The nanobody covers a patch of a HEPN domain-containing protein from Betaproteobacteria where one face of a helix lies beside exposed loops. This surface mixes hydrophobic side chains with charged ones, most of them acidic.

Target sequence: MTDEAKFNRFSIALKDFEKAKAFLAEAKNQQYGGLIHEALVFSAIICYFRPFTHNEKDPNSAAAPKLELSDFAPLSPDELCIHEICKELRNKALAHAEIKHHPTRLDRETGLISSAIFSLVGRAPDLEGLSELICKFIKQCHNKRADYVHAVRAP

Starting nanobody sequence: QVQLVESGGGLVQAGGSLRLSCVVSGSVTRVLNMGWYRQAPGKQRELVAAIFGSGRTEYVDSVKGRFTISKDNAKKTVYLQMNSLKPEDTADYFCNLLLLRGGIREVWGQGTQVTVSS

Predicted complex (target, then binder):
């Protein structure tokens, strides 16, 4: 992986982490469990986890490979739990979205059309813990990409 | 197999207090959170309070300042202290446990009835 690619993957991740942090900050101003709060928490989880996923729609992009947890300082057990909750909630949300793209699935016995609505109420991670973890990743991304700043500047 | 058993419900006058208990039995691995939910007749089950592994808590607005969720890890028990009870708090109260075991799994208790008279 080139030094430019190493710089860029942290820079892209920083944008996602900052957006996730902003969504969580605004969620604190909303009624817990209300529609806006749920939407902001969902958005934060999506943005938080994006740096750790492959870009499946751009498989030939070698410029910014995904991050691994091993790119960062080891997580505490609580931090790892938060990370795994975010992964699971993101995966459930994506599965729900794909069902909506195929609305012809009908359970004839119950009359339900893949309408099980994913809800974050009571399932959200510890949001203060997530915000703290994001801040740790932001700081580490800044520090780690500093080693490669020469790759994106003219001599 | 994980089981949840609630207790502590009953009839109480408005302004009174109750303490619900939820005892967790069975082999429990990675617990994400525990919570209390309630369901009034003809209504959907709603979250009341949640407690996370860190000890952090969340409450719906209607119970903030009146209800307190807590846990005792040694006894594998989660509590809901309900103060300043109102007739609107009348419901079946359910304990919930979220686990990470190949995915998010939910375990529910049988519920305990709380009735608040005016």

Residues are numbered sequentially along each chain, without an antibody numbering scheme. Structures and outcomes alike are computed: each effect is judged by how a structure predictor rates the interface, and nothing has been measured in the lab.

At the start, the nanobody's R30 and L32 in CDR1 and L100 and I104 in CDR3 rest on the target helix that runs through C81, E84, I85, E88 and L89. The target loop from V121 to D126 meets all three CDRs and framework L47. Each variant is built on and compared with the baseline, the best design so far.

## Variant 1: F52Y

F52Y, in CDR2, is predicted to improve binding. The tyrosine lies against target P125 and D126 just as the phenylalanine does, so the contacts do not explain the gain. It keeps an aromatic face for the proline ring and adds a hydroxyl, which may suit the polar backbone nearby. Y52 joins the baseline.

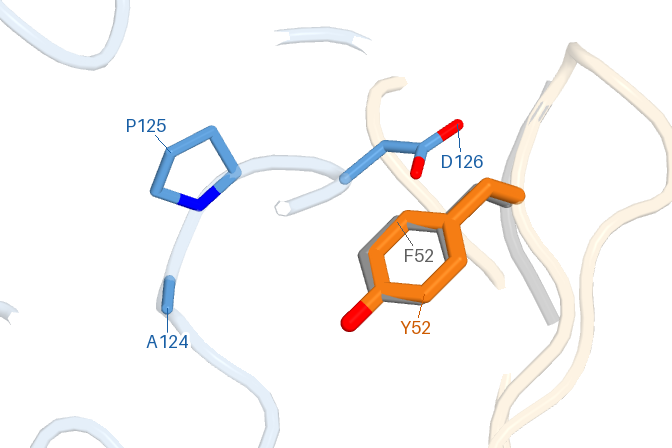
F52Y beside target A124, P125 and D126, with the old side chain in gray, the new one in orange and target residues in blue. The close-ups each come from a single predicted structure, whose polar contacts are dashed; the description keeps to bonds found in a majority of the models.

## Variant 2: R105K

With R105K in CDR3, predicted binding stays about the same. Neither side chain keeps a steady hold on the target, and the positive charge is conserved, so the interface has little to respond to. The baseline keeps R105.

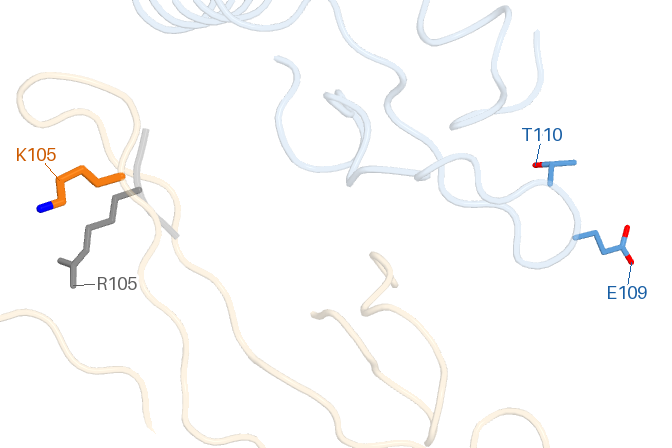
R105K with target E109 and T110.

## Variant 3: G53V

G53V in CDR2 leaves the modelled interface essentially unchanged. Both glycine and valine only graze target D78. There seems to be room for a branched side chain, but it finds no new partner, and the replacement is not kept.

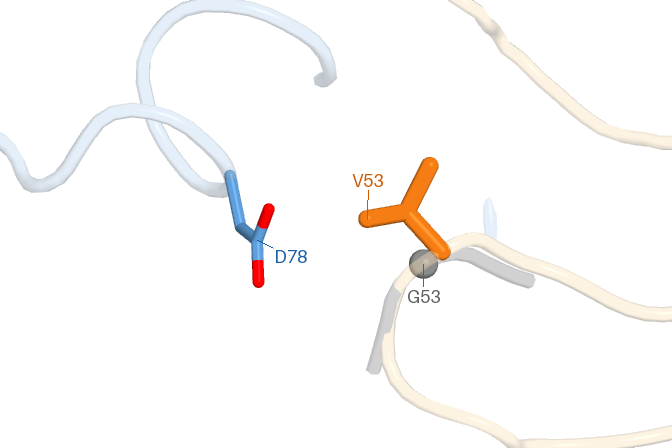
G53V near target D78.

## Variant 4: Y52F/E58G/R105K

The modelled interface deteriorates with Y52F/E58G/R105K. In CDR2, F52 still covers target P125 and D126, but G58 gives up most of the contact that E58 makes with target Y32. K105 stays clear of the target. Elsewhere, the nanobody's N33 loses its hydrogen bond to the target G122 backbone and L100 leaves target E84, while I104 picks up target I85.

Undoing F52Y probably contributes, and so may removing the side chain at 58, whereas R105K alone is neutral. The shares cannot be separated, and the baseline stands.

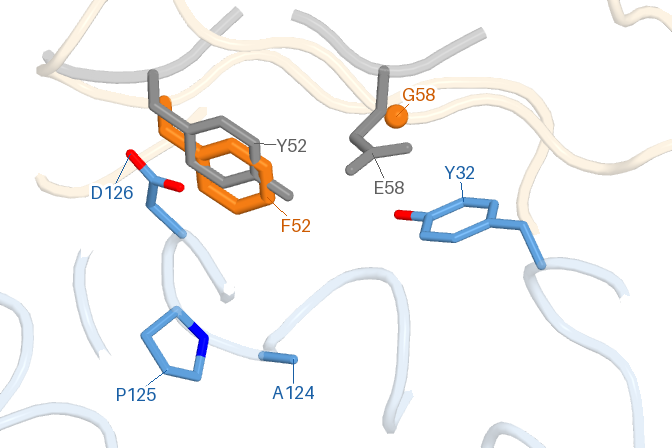
Y52F and E58G with target Y32, A124, P125 and D126.

## Variant 5: I104L

I104L in CDR3 makes no appreciable difference to predicted binding. Leucine keeps the contact with target E88 and also reaches K92. Both isomers can lie along the nonpolar stems of these charged side chains, which may be why they are interchangeable. I104 stays.

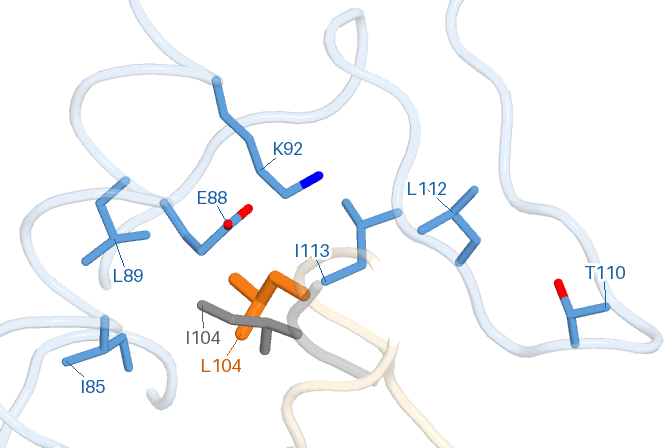
I104L among target residues including I85, E88, L89 and K92.

## Variant 6: L100F

The nanobody is predicted to bind more weakly with L100F in CDR3. The ring touches target E84, as leucine does, but N33 loses its hydrogen bond to target G122 and L98 comes away from target R123. New contacts, from R56 to target E128 and from I104 to target I85, evidently do not compensate. The larger, flat side chain may seat the nanobody less well against the helix. L100 is retained.

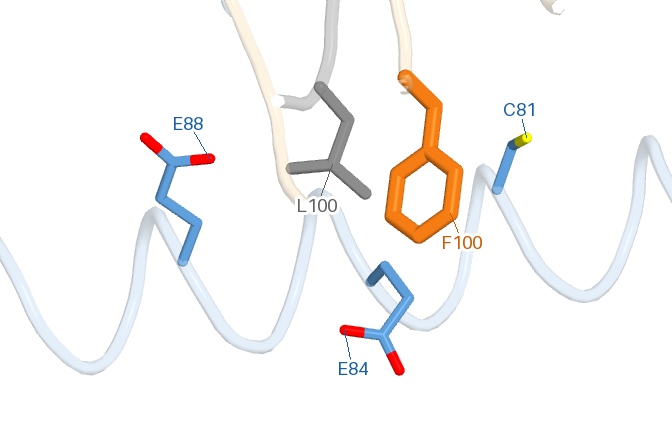
L100F with target C81, E84 and E88.

## Variant 7: G102Q

Predicted binding holds level with G102Q. This CDR3 position has no lasting target contact as either residue. The nanobody's R56 gains a salt bridge to target E128 and L98 loses touch with target R123. Both shifts also occur with L100F, so they are unlikely to explain that variant's decline on their own. The baseline is unchanged.

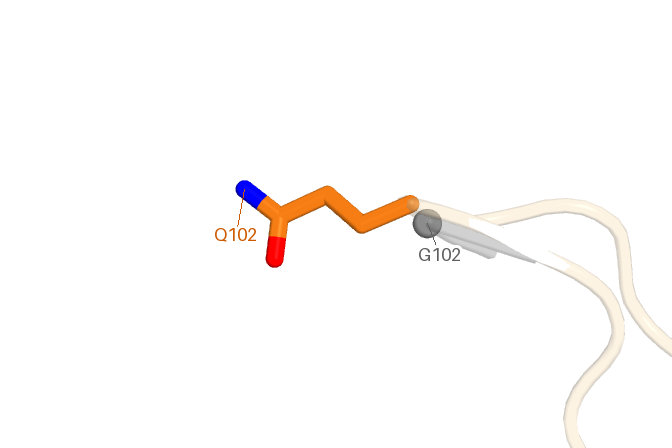
G102Q, with no target residue close enough to be drawn.

## Variant 8: R56N

R56N in CDR2 is predicted to make the nanobody bind more tightly. Arginine lies against target D126 and E128 and forms salt bridges with D126 and E132. Asparagine gives up the charge pairing and instead sits against D126 and hydrogen bonds to it, while the nanobody's V60 gains contact with target Y32.

Arginine looks like the natural match for an acidic patch, but exposed salt bridges compete with water and must immobilize a long side chain. A short amide with a nearby partner may fit at less cost. N56 is carried forward.

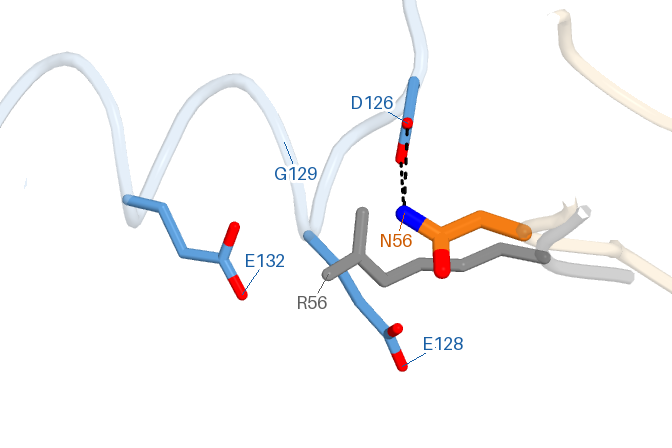
R56N with target D126, E128, G129 and E132.

## Variant 9: Y52M/E58Y/E106S

Y52M/E58Y/E106S is predicted to impair binding severely. The variant cannot be placed on the target with confidence, so only the baseline contacts can be read. There, Y52 covers target P125 and D126 and by now also hydrogen bonds to the A124 backbone, E58 leans on target Y32, and E106 in CDR3 forms a salt bridge with target R123. The replacements remove a ring, add bulk and delete a charge all at once, so none can be singled out. None is kept.

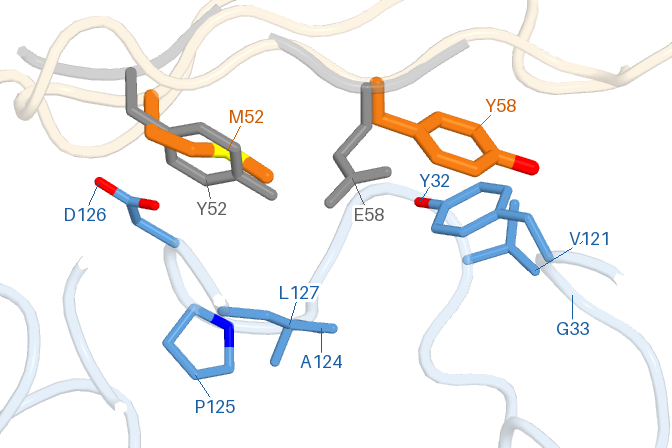
Y52M and E58Y, laid onto the baseline pose, with target residues including Y32, A124, P125 and D126.

## Variant 10: I104Y

The modelled interface is neither better nor worse for I104Y. Isoleucine rests on target E88, whereas tyrosine lies against L89 and R123 and hydrogen bonds to the R123 backbone. The nanobody's L100 gains target I85, but L32 loses target C81 and L47 loses target G122. The gains and losses may simply cancel, and I104 remains.

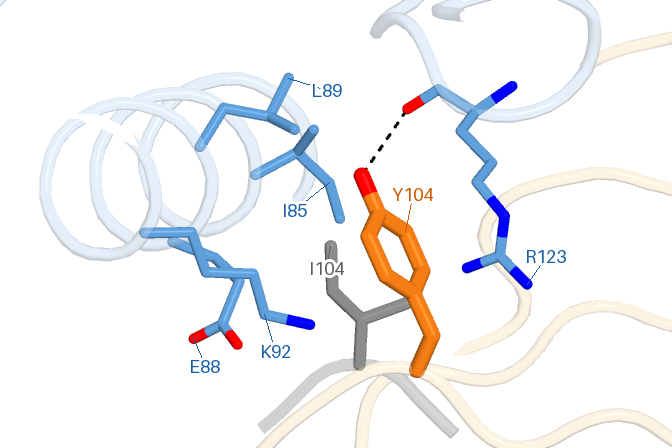
I104Y with target I85, E88, L89, K92 and R123.

## Variant 11: G53P

With G53P, the modelled interface improves. Proline, like glycine, only brushes target D78, so direct contact is not the explanation. Further away, framework D61 gains a hydrogen bond to target Q31, while L32 loses target C81 and V60 loses target Y32.

Valine here is neutral on an earlier baseline, which argues against simple space filling. Proline restricts the backbone and may hold CDR2 in a shape that presents Y52, S54 and N56 well. P53 enters the baseline.

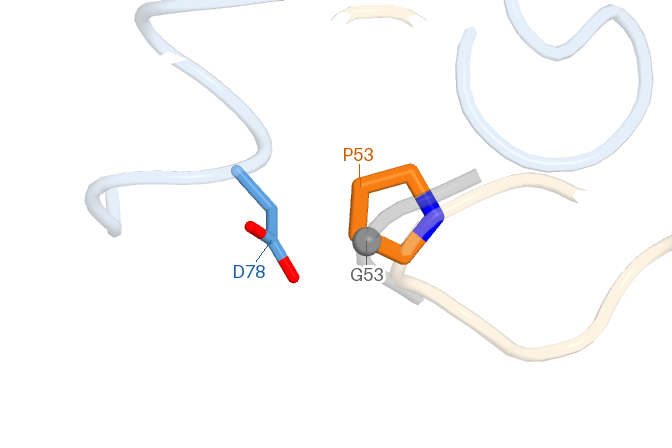
G53P near target D78.

## Variant 12: Y59H/L100G/I104L

Predicted binding is far weaker with Y59H/L100G/I104L. Position 59 in CDR2 is only marginally in touch with target Y32 either way, and L104 keeps the contacts of I104 with target E88 and L89. The main difference is at 100, where leucine spans target C81, E84 and I85 and glycine holds none of them. The nanobody's L32 regains target C81.

Stripping that leucine, which also loosens the CDR3 backbone, is the likeliest cause, though L100G is not tested alone. The variant is dropped.

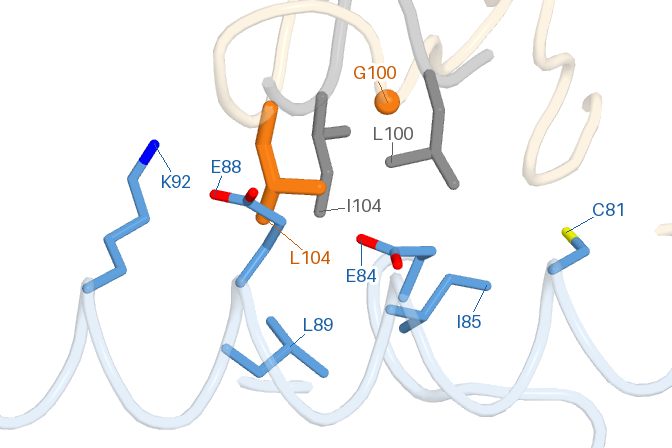
I104L and L100G with target C81, E84, I85, E88, L89 and K92.

## Variant 13: Y52L

Y52L causes a large deterioration of the modelled interface. No reliable pose is found to compare with the baseline, where tyrosine covers target P125 and D126 and bonds to the A124 backbone. Phenylalanine also lacks the hydroxyl yet supports the starting pose, so the more serious loss is probably the flat ring against the proline. Y52 stays.

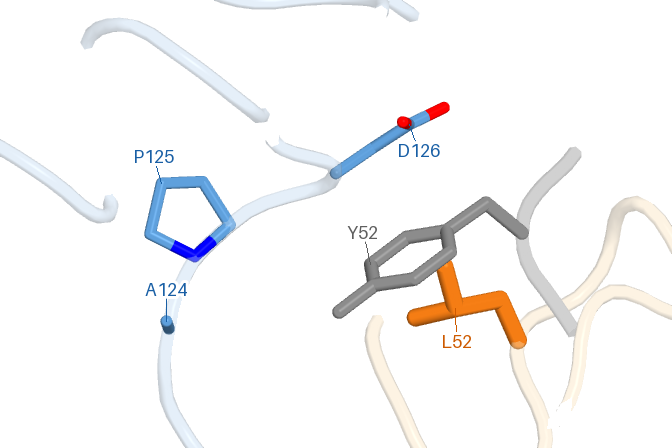
Y52L with target A124, P125 and D126.

## Variant 14: L100F

On the current baseline, L100F is again predicted to impair binding. Leucine touches target C81, E84 and I85, while phenylalanine keeps only E84. The larger residue thus covers less of the helix, which suggests that shape matters more here than hydrophobic bulk. The baseline keeps L100.

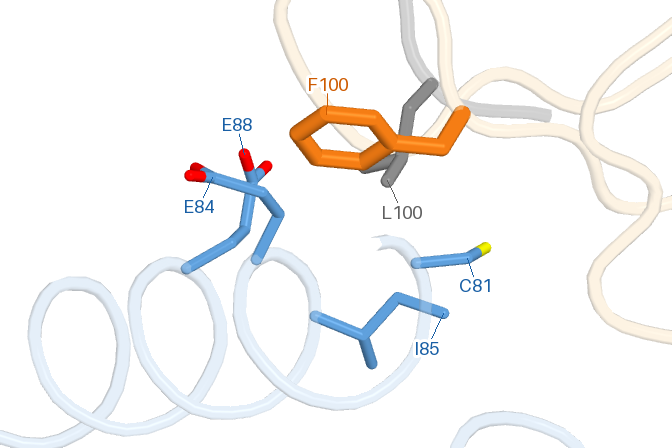
L100F with target C81, E84, I85 and E88.

## Variant 15: L98E

The nanobody is predicted to bind much more weakly with L98E in CDR3. Leucine lies against target R123, and with glutamate the complex has no dependable pose. An acid beside an arginine might seem attractive, but the nanobody's E106 already pairs with R123. Position 98 probably needs to offer the arginine a nonpolar surface, and a partly buried carboxylate would be costly. The replacement is set aside.

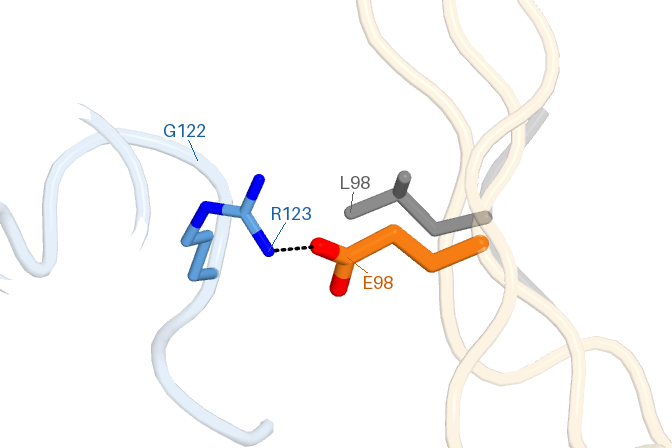
L98E with target G122 and R123.

## Variant 16: N33D/L98I/L100A

N33D/L98I/L100A is predicted to weaken binding. The nanobody also adopts a different pose. In place of the CDR1 hydrogen bond from N33 to the target G122 backbone, D33 forms a salt bridge with target R145. I98 meets target F7 and R145 instead of R123, and A100 has no stable contact to replace those of leucine on the helix.

The new contacts belong to another arrangement, so they say little about how each replacement suits the original site. The baseline is retained.

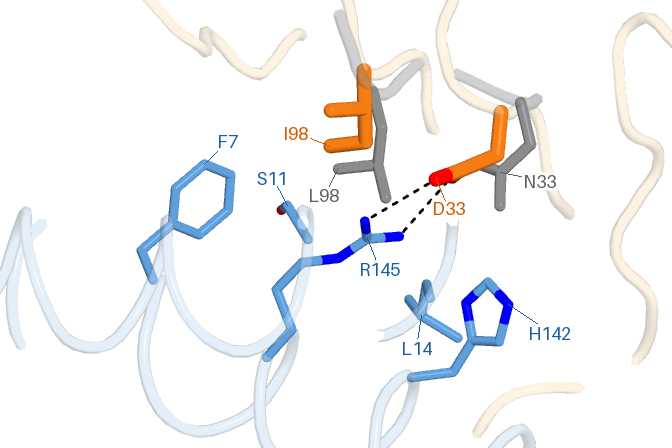
L98I and N33D, with the old nanobody laid onto the new pose, near target F7, S11, L14, H142 and R145.

## Variant 17: L32I/L98Y/E106D

Tighter binding is predicted for L32I/L98Y/E106D. In CDR1, I32 keeps the contact of leucine with target I85, and in CDR3, D106 keeps the salt bridge to target R123 with a shorter side chain. Y98 lies against R123 as leucine does and adds a hydrogen bond to its backbone. Framework Y37 also gains a hydrogen bond to R123, and I104 gains target I85.

An aromatic ring is a good partner for arginine, and the fuller network around R123 plausibly explains the gain, although no replacement is isolated. All three are carried forward.

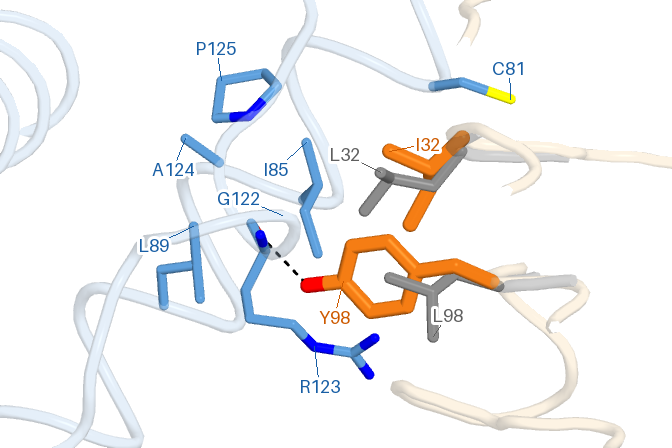
L98Y and L32I with target residues including C81, I85, G122 and R123.

## Variant 18: Y98D

Y98D is predicted to impair binding greatly. The ring and hydrogen bond that tyrosine brings to target R123 are removed, and the variant has no well-defined placement. Together with L98E, this suggests that the position accepts a sizeable uncharged side chain but not an acid. Y98 stays.

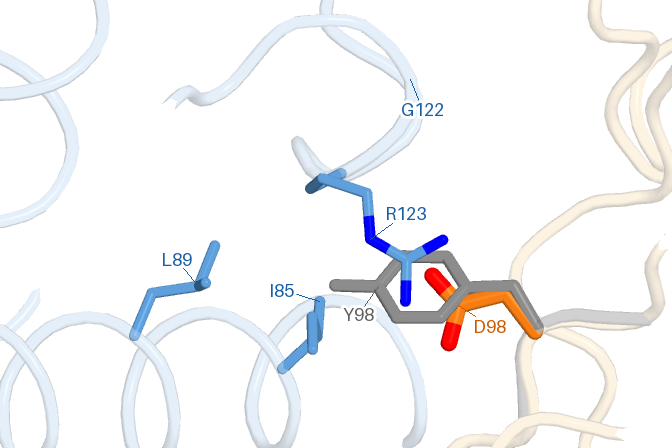
Y98D, laid onto the baseline pose, with target I85, L89, G122 and R123.

## The resulting design

The best design is variant 17, which carries L32I/F52Y/G53P/R56N/L98Y/E106D relative to the start. It is predicted to bind far more tightly than the starting nanobody, and its interface is modelled with confidence.

Final nanobody sequence: QVQLVESGGGLVQAGGSLRLSCVVSGSVTRVINMGWYRQAPGKQRELVAAIYPSGNTEYVDSVKGRFTISKDNAKKTVYLQMNSLKPEDTADYFCNLYLLRGGIRDVWGQGTQVTVSS

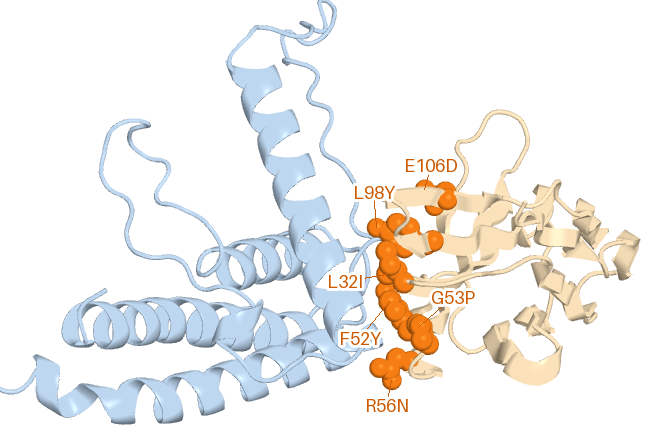
The whole final complex, with the target in pale blue, the nanobody in pale orange and the side chains that differ from the start as orange spheres.

## What this target wants

The predictions favor a close fit around the target loop from G122 to D126. Nanobody position 52 needs an aromatic ring against target P125, preferably tyrosine, supported by proline at 53 and by short polar residues at 54 and 56 that hydrogen bond to target D126. Target R123 is best served by tyrosine at 98, an acid at 106 and framework Y37, with N33 bonding to the neighboring target G122 backbone.

On the target helix, the models favor leucine at nanobody position 100, flanked by R30 and an aliphatic residue at 32. Position 104 accepts isoleucine, leucine or tyrosine, and the replacements tried at 102 and 105 matter little. The nanobody's L47 and E58 cover target Y32, and D61 reaches target Q31.

The predictions argue against an acid at 98, leucine at 52 and phenylalanine at 100. Very small residues at 100 and replacements of N33 or E58 are also suspect, though they are tested only in combination. Opposite charge alone is a poor guide on this surface: asparagine outperforms arginine beside target D126, and uncharged residues at 98 outperform acids beside target R123.